User: Which surface of peroxiredoxin-6 does this minibinder cover?

Target: MPGLLLGDEFPNFEADTTIGRIKLHDFLGSSWGILFSHPKDFTPVCTTELACACRVSDEFQKRGVKMIALSIDSVEDHRNWSKDVMAFNDATETTLPFPIIADDKRELSLSILYPATTGRNFDELLRVIDSLQLTARKKVATPVNWKPGEEVMVIPSLSEAEAAVLFPNGVTAKEVPSGKNYLRYTQP

Starting binder: IRMARIIATPQPGVKDPPATLRAFGRLLRRLAREDASTNAQRLRRFRRILRFAREHGLSLAIELRPN

The predicted pose of the binder on its target:
Amino acid sequence: MPGLLLGDEFPNFEADTTIGRIKLHDFLGSSWGILFSHPKDFTPVCTTELACACRVSDEFQKRGVKMIALSIDSVEDHRNWSKDVMAFNDATETTLPFPIIADDKRELSLSILYPATTGRNFDELLRVIDSLQLTARKKVATPVNWKPGEEVMVIPSLSEAEAAVLFPNGVTAKEVPSGKNYLRYTQP
Amino acid sequence: IRMARIIATPQPGVKDPPATLRAFGRLLRRLAREDASTNAQRLRRFRRILRFAREHGLSLAIELRPN
């Protein structure tokens, strides 16, 4: 299930948004993006989630990630609801730092298994983006519970000779009972 | 623009979140097998994903990678 559709081209489309009509690929340009879909404006959990997205928007901008949201509500509903979201944050502004698509005609999705009582962890979203950007640039993978700045793992397909060239600061192998040298770590 | 990751979160009040996420996974597997070589086909696929999420109370975060 994870990995299905991943790597597939994301469709371009025009949409009415709180900043006017856009073409999605033109809005994103050559930037990374994150698209948040929420079921409905003016609901408690959705309000707190978008409020959190607003509070961390500088961290997305710092990473070169453009943000955009979407629900079935109209542009007018989005503009009015943005006032509630910003007020929840005790902000003086009444507009969000990212547009919201009005999908008042149709649909979006994604898969990580969280219990129903668990809202999204935006620190986790940022951590995942950091991992994706790092692993896109280098022949590494991030291990379990990885945090940005920590060691990463060398991908198994690299030989020792290839790894020595790509990671001149060194690679450390963790010993395992099999004696196989596949748990290799480096500083990215 | 390519899809790097899709995160789905059931909202409070979804009656059976694990079953809902399994059904979502089945939808994604079905859609991955369908021809989506044109933009129109990819948009229709995307709209079906959106419809499922809306009807079943799923919040989504879709991470998009440049080329």

Model: It covers a largely hydrophobic patch around the target's Phe10, Pro11 and Phe13, pairing its strands with the target's N-terminal loop and the strand from Trp32 to Ser37. The structures are models, so every effect on binding is a prediction too.

User: What does Met3→Leu + Leu50→Asn + Glu63→Ile do to the binder?

Model: Originally these positions touch target Phe10, Leu70 and Ile34, respectively. The mutant is predicted to strengthen binding and becomes the template, the design that further substitutions build on. The pose shifts: Leu3 adds target Leu5, Asn50 hydrogen-bonds to target Leu108's backbone, and Ile63 reaches target Trp32, Val128, Ile129 and Leu132. That greasy patch probably prefers isoleucine to a charge, though no substitution is isolated.

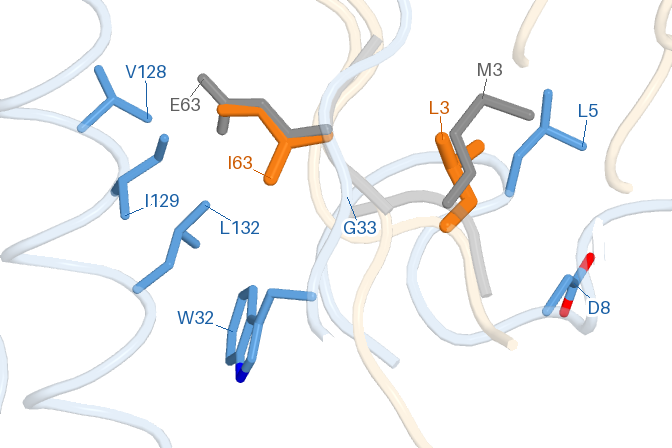
Met3→Leu and Glu63→Ile near target Leu5, Trp32 and Ile129, with old side chains gray, new ones orange and target residues blue. The close-ups each come from a single predicted structure, whose polar contacts are dashed; only those that persist from model to model count as bonds in the text.

User: And Arg29→Met + Leu43→Thr?

Model: Arg29 lies against target Leu4, and Leu43 against target Pro11 and Phe13. The pair is predicted to weaken binding. Met29 makes no lasting contact and Thr43 only grazes its partners, so lost packing may be responsible.

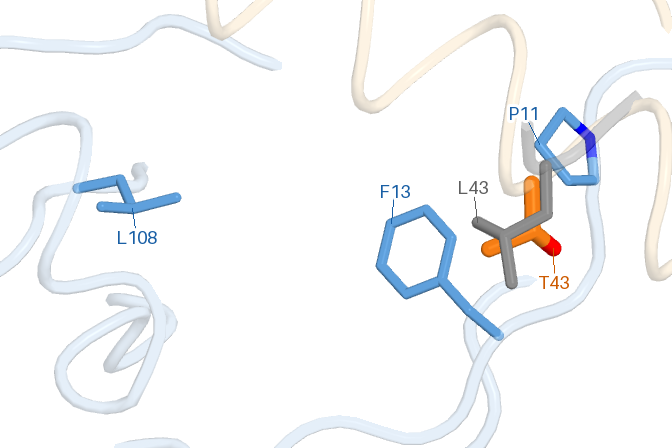
Leu43→Thr beside target Pro11 and Phe13.

User: Arg42 and Arg45 form salt bridges with target Glu9 and Asp8. What about Arg42→Asp + Arg45→Ser?

Model: Predicted binding weakens. Both bridges disappear, and Asp42 keeps only target Pro11. This acidic stretch likely favors positive partners.

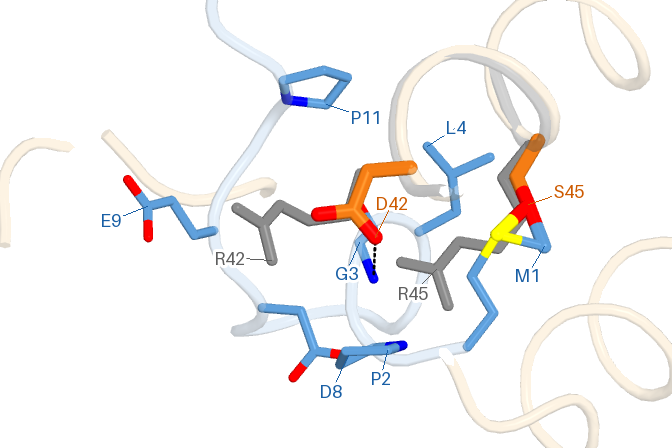
Arg42→Asp and Arg45→Ser near target Asp8 and Glu9.

User: How does Arg54→Asn + Ser59→Val fare?

Model: Arg54 contacts target Ser111 and Leu113, while Ser59 has no steady partner. This mutant is predicted to strengthen binding and is the new template. Asn54 hydrogen-bonds to target Ser109's backbone, and Val59 rests against target Arg120. Either could help, the short amide by fitting the loop or valine by adding packing.

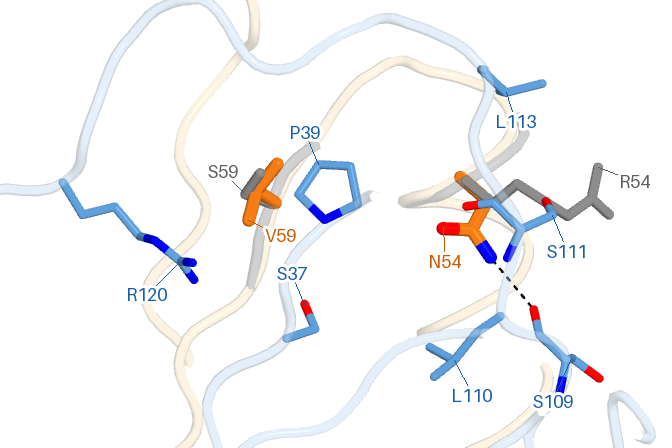
Arg54→Asn and Ser59→Val with target Ser109, Ser111 and Arg120.

User: What about Thr9→Asp + Leu43→Gln?

Model: Thr9 brushes target Arg120, and Leu43 covers target Pro11 and Phe13. Weaker binding is predicted. Asp9 forms no salt bridge, and Gln43 loses the proline, suggesting that a polar group suits this patch poorly.

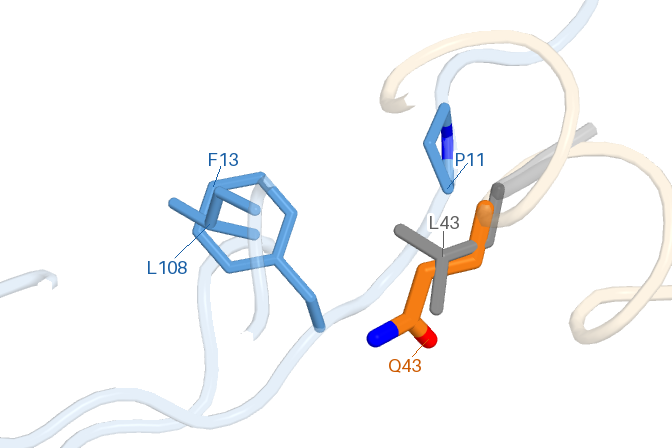
Leu43→Gln beside target Pro11 and Phe13.

User: And Pro12→Met + Leu60→Met?

Model: Pro12 sits against target Thr117 and Thr118, while Leu60's backbone bonds to target Ser37 and Arg120. The pair is predicted to strengthen binding, so the template takes both. Met60 keeps the same bonds. Met12 touches target Pro115 and gains a backbone hydrogen bond to target Thr117, perhaps because replacing proline frees a backbone NH.

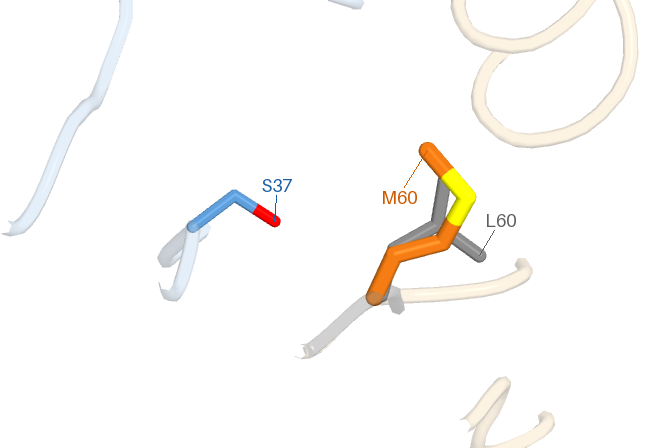
Leu60→Met beside target Ser37.

User: What happens with Gln11→Gly + Asn39→Glu + Ile49→Glu?

Model: Gln11 hydrogen-bonds to the backbone of target Thr117 and Thr118, Asn39 does likewise with target Asn12, and Ile49 skims target Leu5. The trio is predicted to weaken binding greatly. No reliable pose emerges, so blaming lost hydrogen bonds or added negative charge is conjecture.

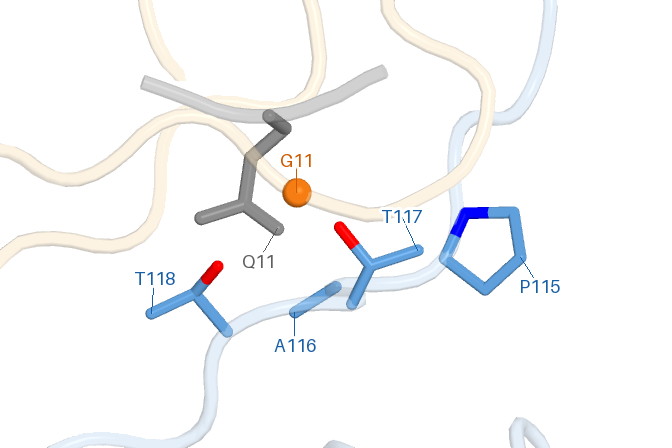
Gln11→Gly near target Thr117 and Thr118.

User: Pro10 grazes target Thr118, and Arg65 lies on target Trp32. What about Pro10→Gln + Arg65→Leu?

Model: Predicted binding falls sharply, and the model cannot place the binder with confidence. These modest contacts do not explain so large an effect.

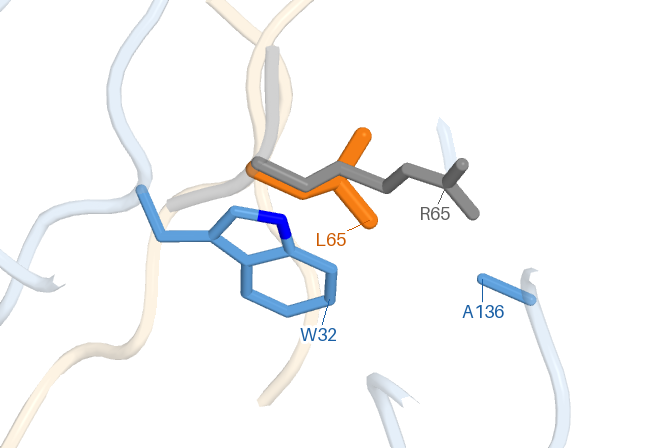
Arg65→Leu near target Trp32 and Ala136.

User: What does Ile7→Val + Phe46→Leu do?

Model: Ile7 touches target Val128, and Phe46 nestles among target Phe10, Pro11, Phe13 and Leu108. Predicted binding is about the same, and the template stays. Val7 switches to target Leu125, while Leu46 keeps target Phe10 and Pro11 and adds Leu110. The new hydrophobic contacts seem to offset those lost.

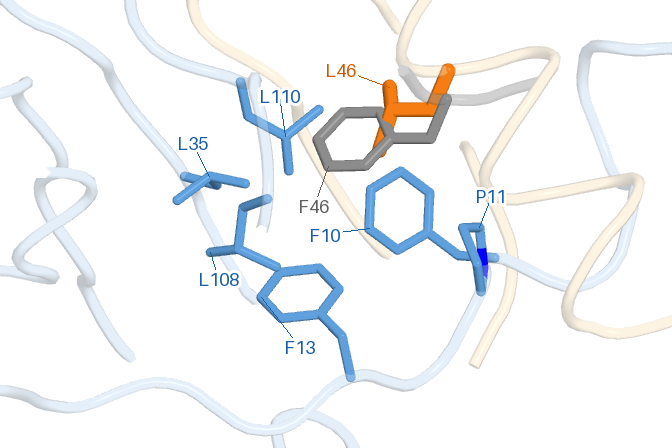
Phe46→Leu among target Phe10, Pro11 and Leu110.

User: And Thr9→Ser + Phe46→Leu?

Model: Thr9 now rests on target Thr118 and Arg120, with Phe46 placed as before. Little change in binding is predicted, so neither is kept. Ser9 makes only slight contact and Leu46 repeats its packing, suggesting that position 46 need not be aromatic.

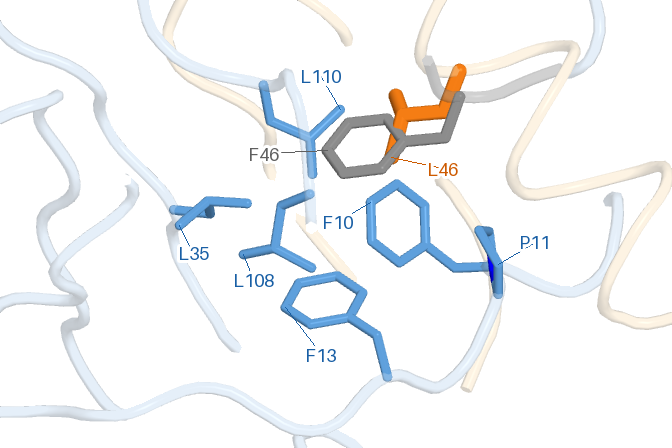
Phe46→Leu near target Phe10, Phe13 and Leu110.

User: How about Gln11→Gly + Asn54→Arg + Val59→Ser?

Model: Gln11 and Asn54 hydrogen-bond to the target's backbone, and Val59 meets target Pro39 and Arg120. This is predicted to weaken binding substantially. Gly11 and Ser59 hardly reach the target, and Arg54 retains only target Leu113. Undoing an earlier gain while removing glutamine's bonds probably compounds the cost.

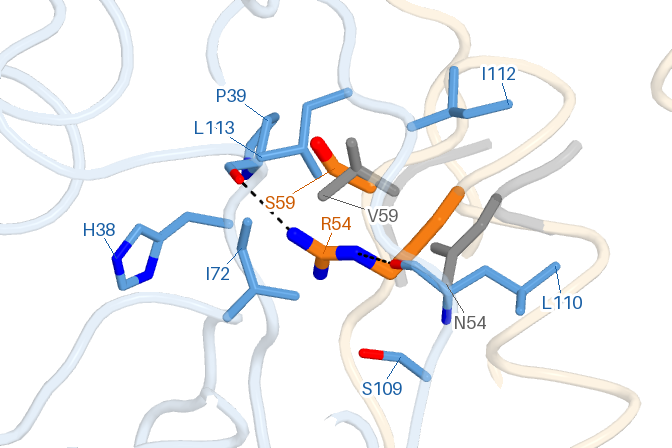
Asn54→Arg and Val59→Ser near target Pro39, Ser109 and Leu113.

User: What about Pro10→Ala + Phe46→Glu?

Model: Pro10 lies lightly on target Thr118, and Phe46 occupies the hydrophobic patch. Much weaker binding is predicted. Ala10 loses contact, and Glu46 gives up target Phe13 and Leu108. Since leucine is tolerated there, burying a charge is a likely cause, though losing proline's rigidity may also matter.

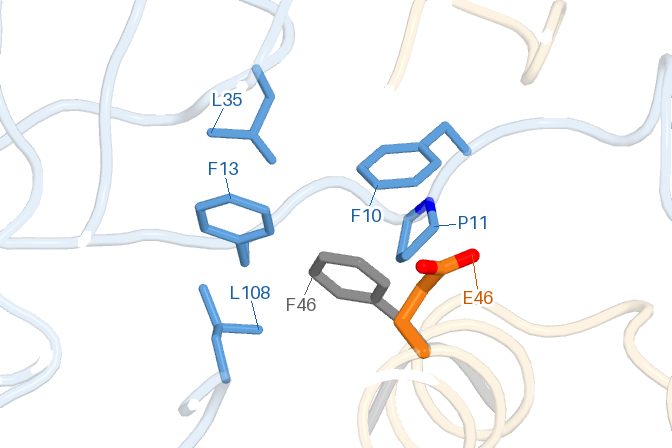
Phe46→Glu among target Phe10, Pro11 and Phe13.

User: And Gln11→Lys + Leu43→Trp?

Model: Gln11 holds target Thr117 and Thr118, and Leu43 covers target Pro11 and Phe13. The mutant is predicted to weaken binding markedly. Lys11 trades its hydrogen bonds for contact with target Pro39, while Trp43 adds target Leu108. The lost bonds may outweigh that packing, or tryptophan may be too bulky.

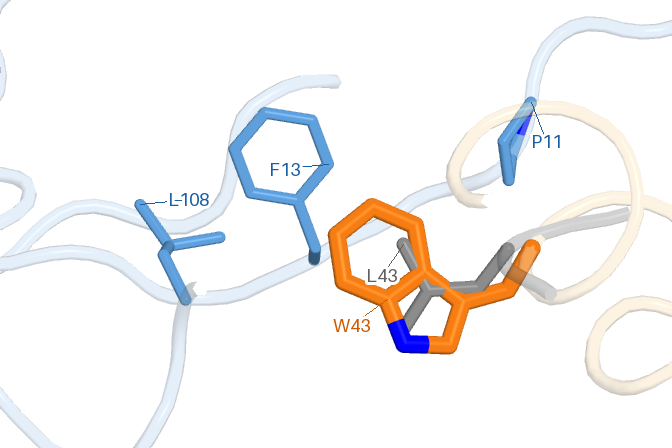
Leu43→Trp with target Pro11, Phe13 and Leu108.

User: What comes of Leu3→His + Gln11→Asn + His56→Val?

Model: Leu3 touches target Leu5, Leu6 and Phe10 and pairs with the backbone of target Gly7 and Asp8. Gln11 bonds as before, and His56 brushes target Tyr114. A large loss of binding is predicted. His3 barely meets the target, Asn11 bonds to target Pro115 instead, and Val56 has no stable contact. The binder's first strand pairs differently, possibly because its hydrophobic anchor is gone.

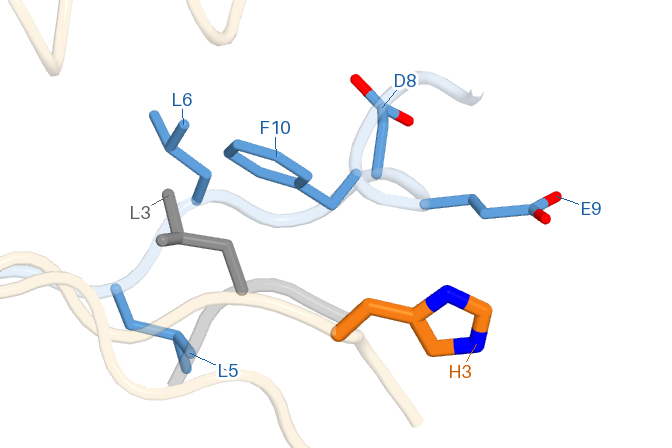
Leu3→His near target Leu5, Leu6 and Phe10.

User: How does Arg2→Glu + Leu28→Ala + Asn50→His fare?

Model: Arg2 hydrogen-bonds to target Gly7 and lies against target Asp8. The binder's Leu28 touches target Leu5, and Asn50 bonds to target Leu108. Together the substitutions are predicted to weaken binding considerably. His50 keeps its bond, but Glu2 loses one and Ala28 scarcely reaches its partner. Charge repulsion and reduced packing are plausible causes.

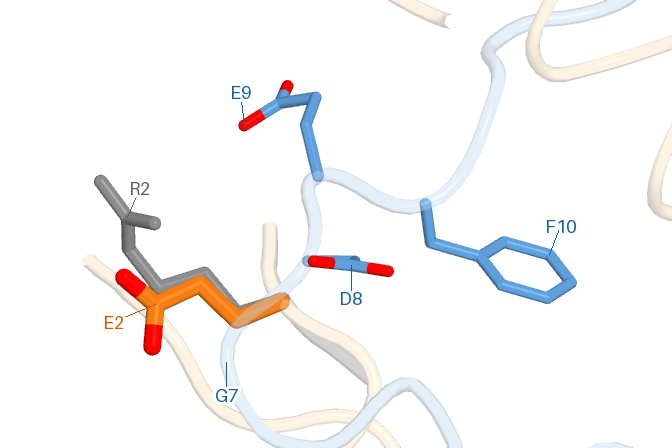
Arg2→Glu near target Gly7, Asp8 and Glu9.

User: And Ile1→Leu + Met12→Gln?

Model: Ile1 touches target His25 and Leu28 and pairs with target Phe10's backbone, while Met12 contacts target Pro115 and Thr117. Predicted binding is essentially unchanged, so the template stands. Leu1 preserves the contacts and Gln12 keeps the backbone bond to target Thr117, which may matter more than its side chain.

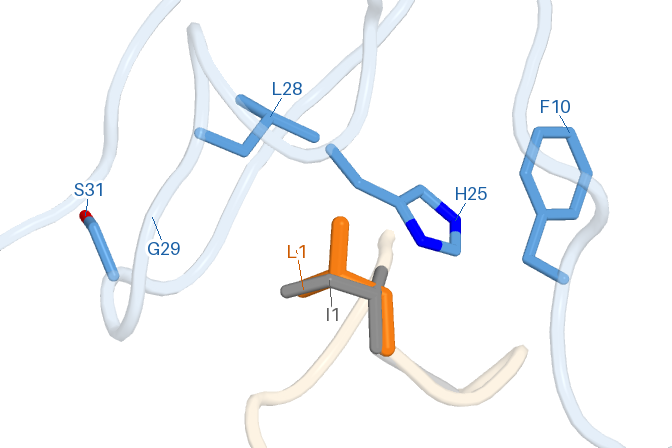
Ile1→Leu beside target Phe10, His25 and Leu28.

User: Which design comes out best?

Model: It is the template carrying Met3→Leu + Pro12→Met + Leu50→Asn + Arg54→Asn + Ser59→Val + Leu60→Met + Glu63→Ile. It has a confidently modeled interface and is predicted to bind far more strongly than the start.

Final binder: IRLARIIATPQMGVKDPPATLRAFGRLLRRLAREDASTNAQRLRRFRRINRFANEHGLVMAIILRPN

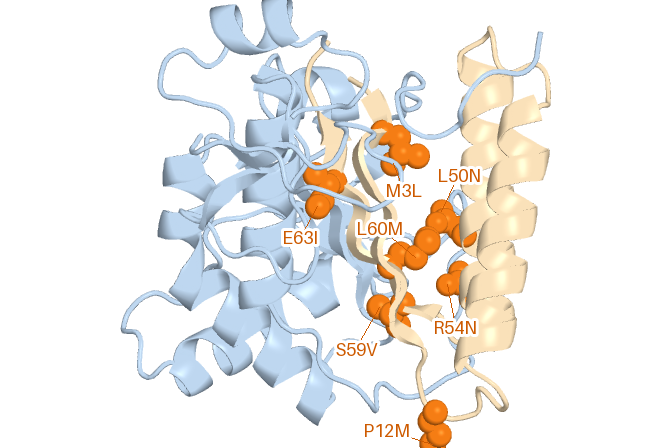
The final complex, with the target pale blue, the binder pale orange and side chains that differ from the start as orange spheres.

User: What does this target want from a binder?

Model: The predictions favor backbone pairing through binder positions 1, 3, 60, 62 and 64, supported by hydrophobic side chains: leucine at 3 and 43, phenylalanine or leucine at 46, valine at 59 and isoleucine at 63. Arginines at 2, 42 and 45 suit the target's acidic Asp8 and Glu9. Gln11, Asn50 and Asn54 supply hydrogen bonds to the backbone of a long target loop, and position 12 seems to want a free backbone NH.

The predictions disfavor acids facing that acidic stretch, charged or polar groups in the hydrophobic patch, and replacing Pro10 or Gln11. Because every mutant combines substitutions, each single-position preference remains an inference.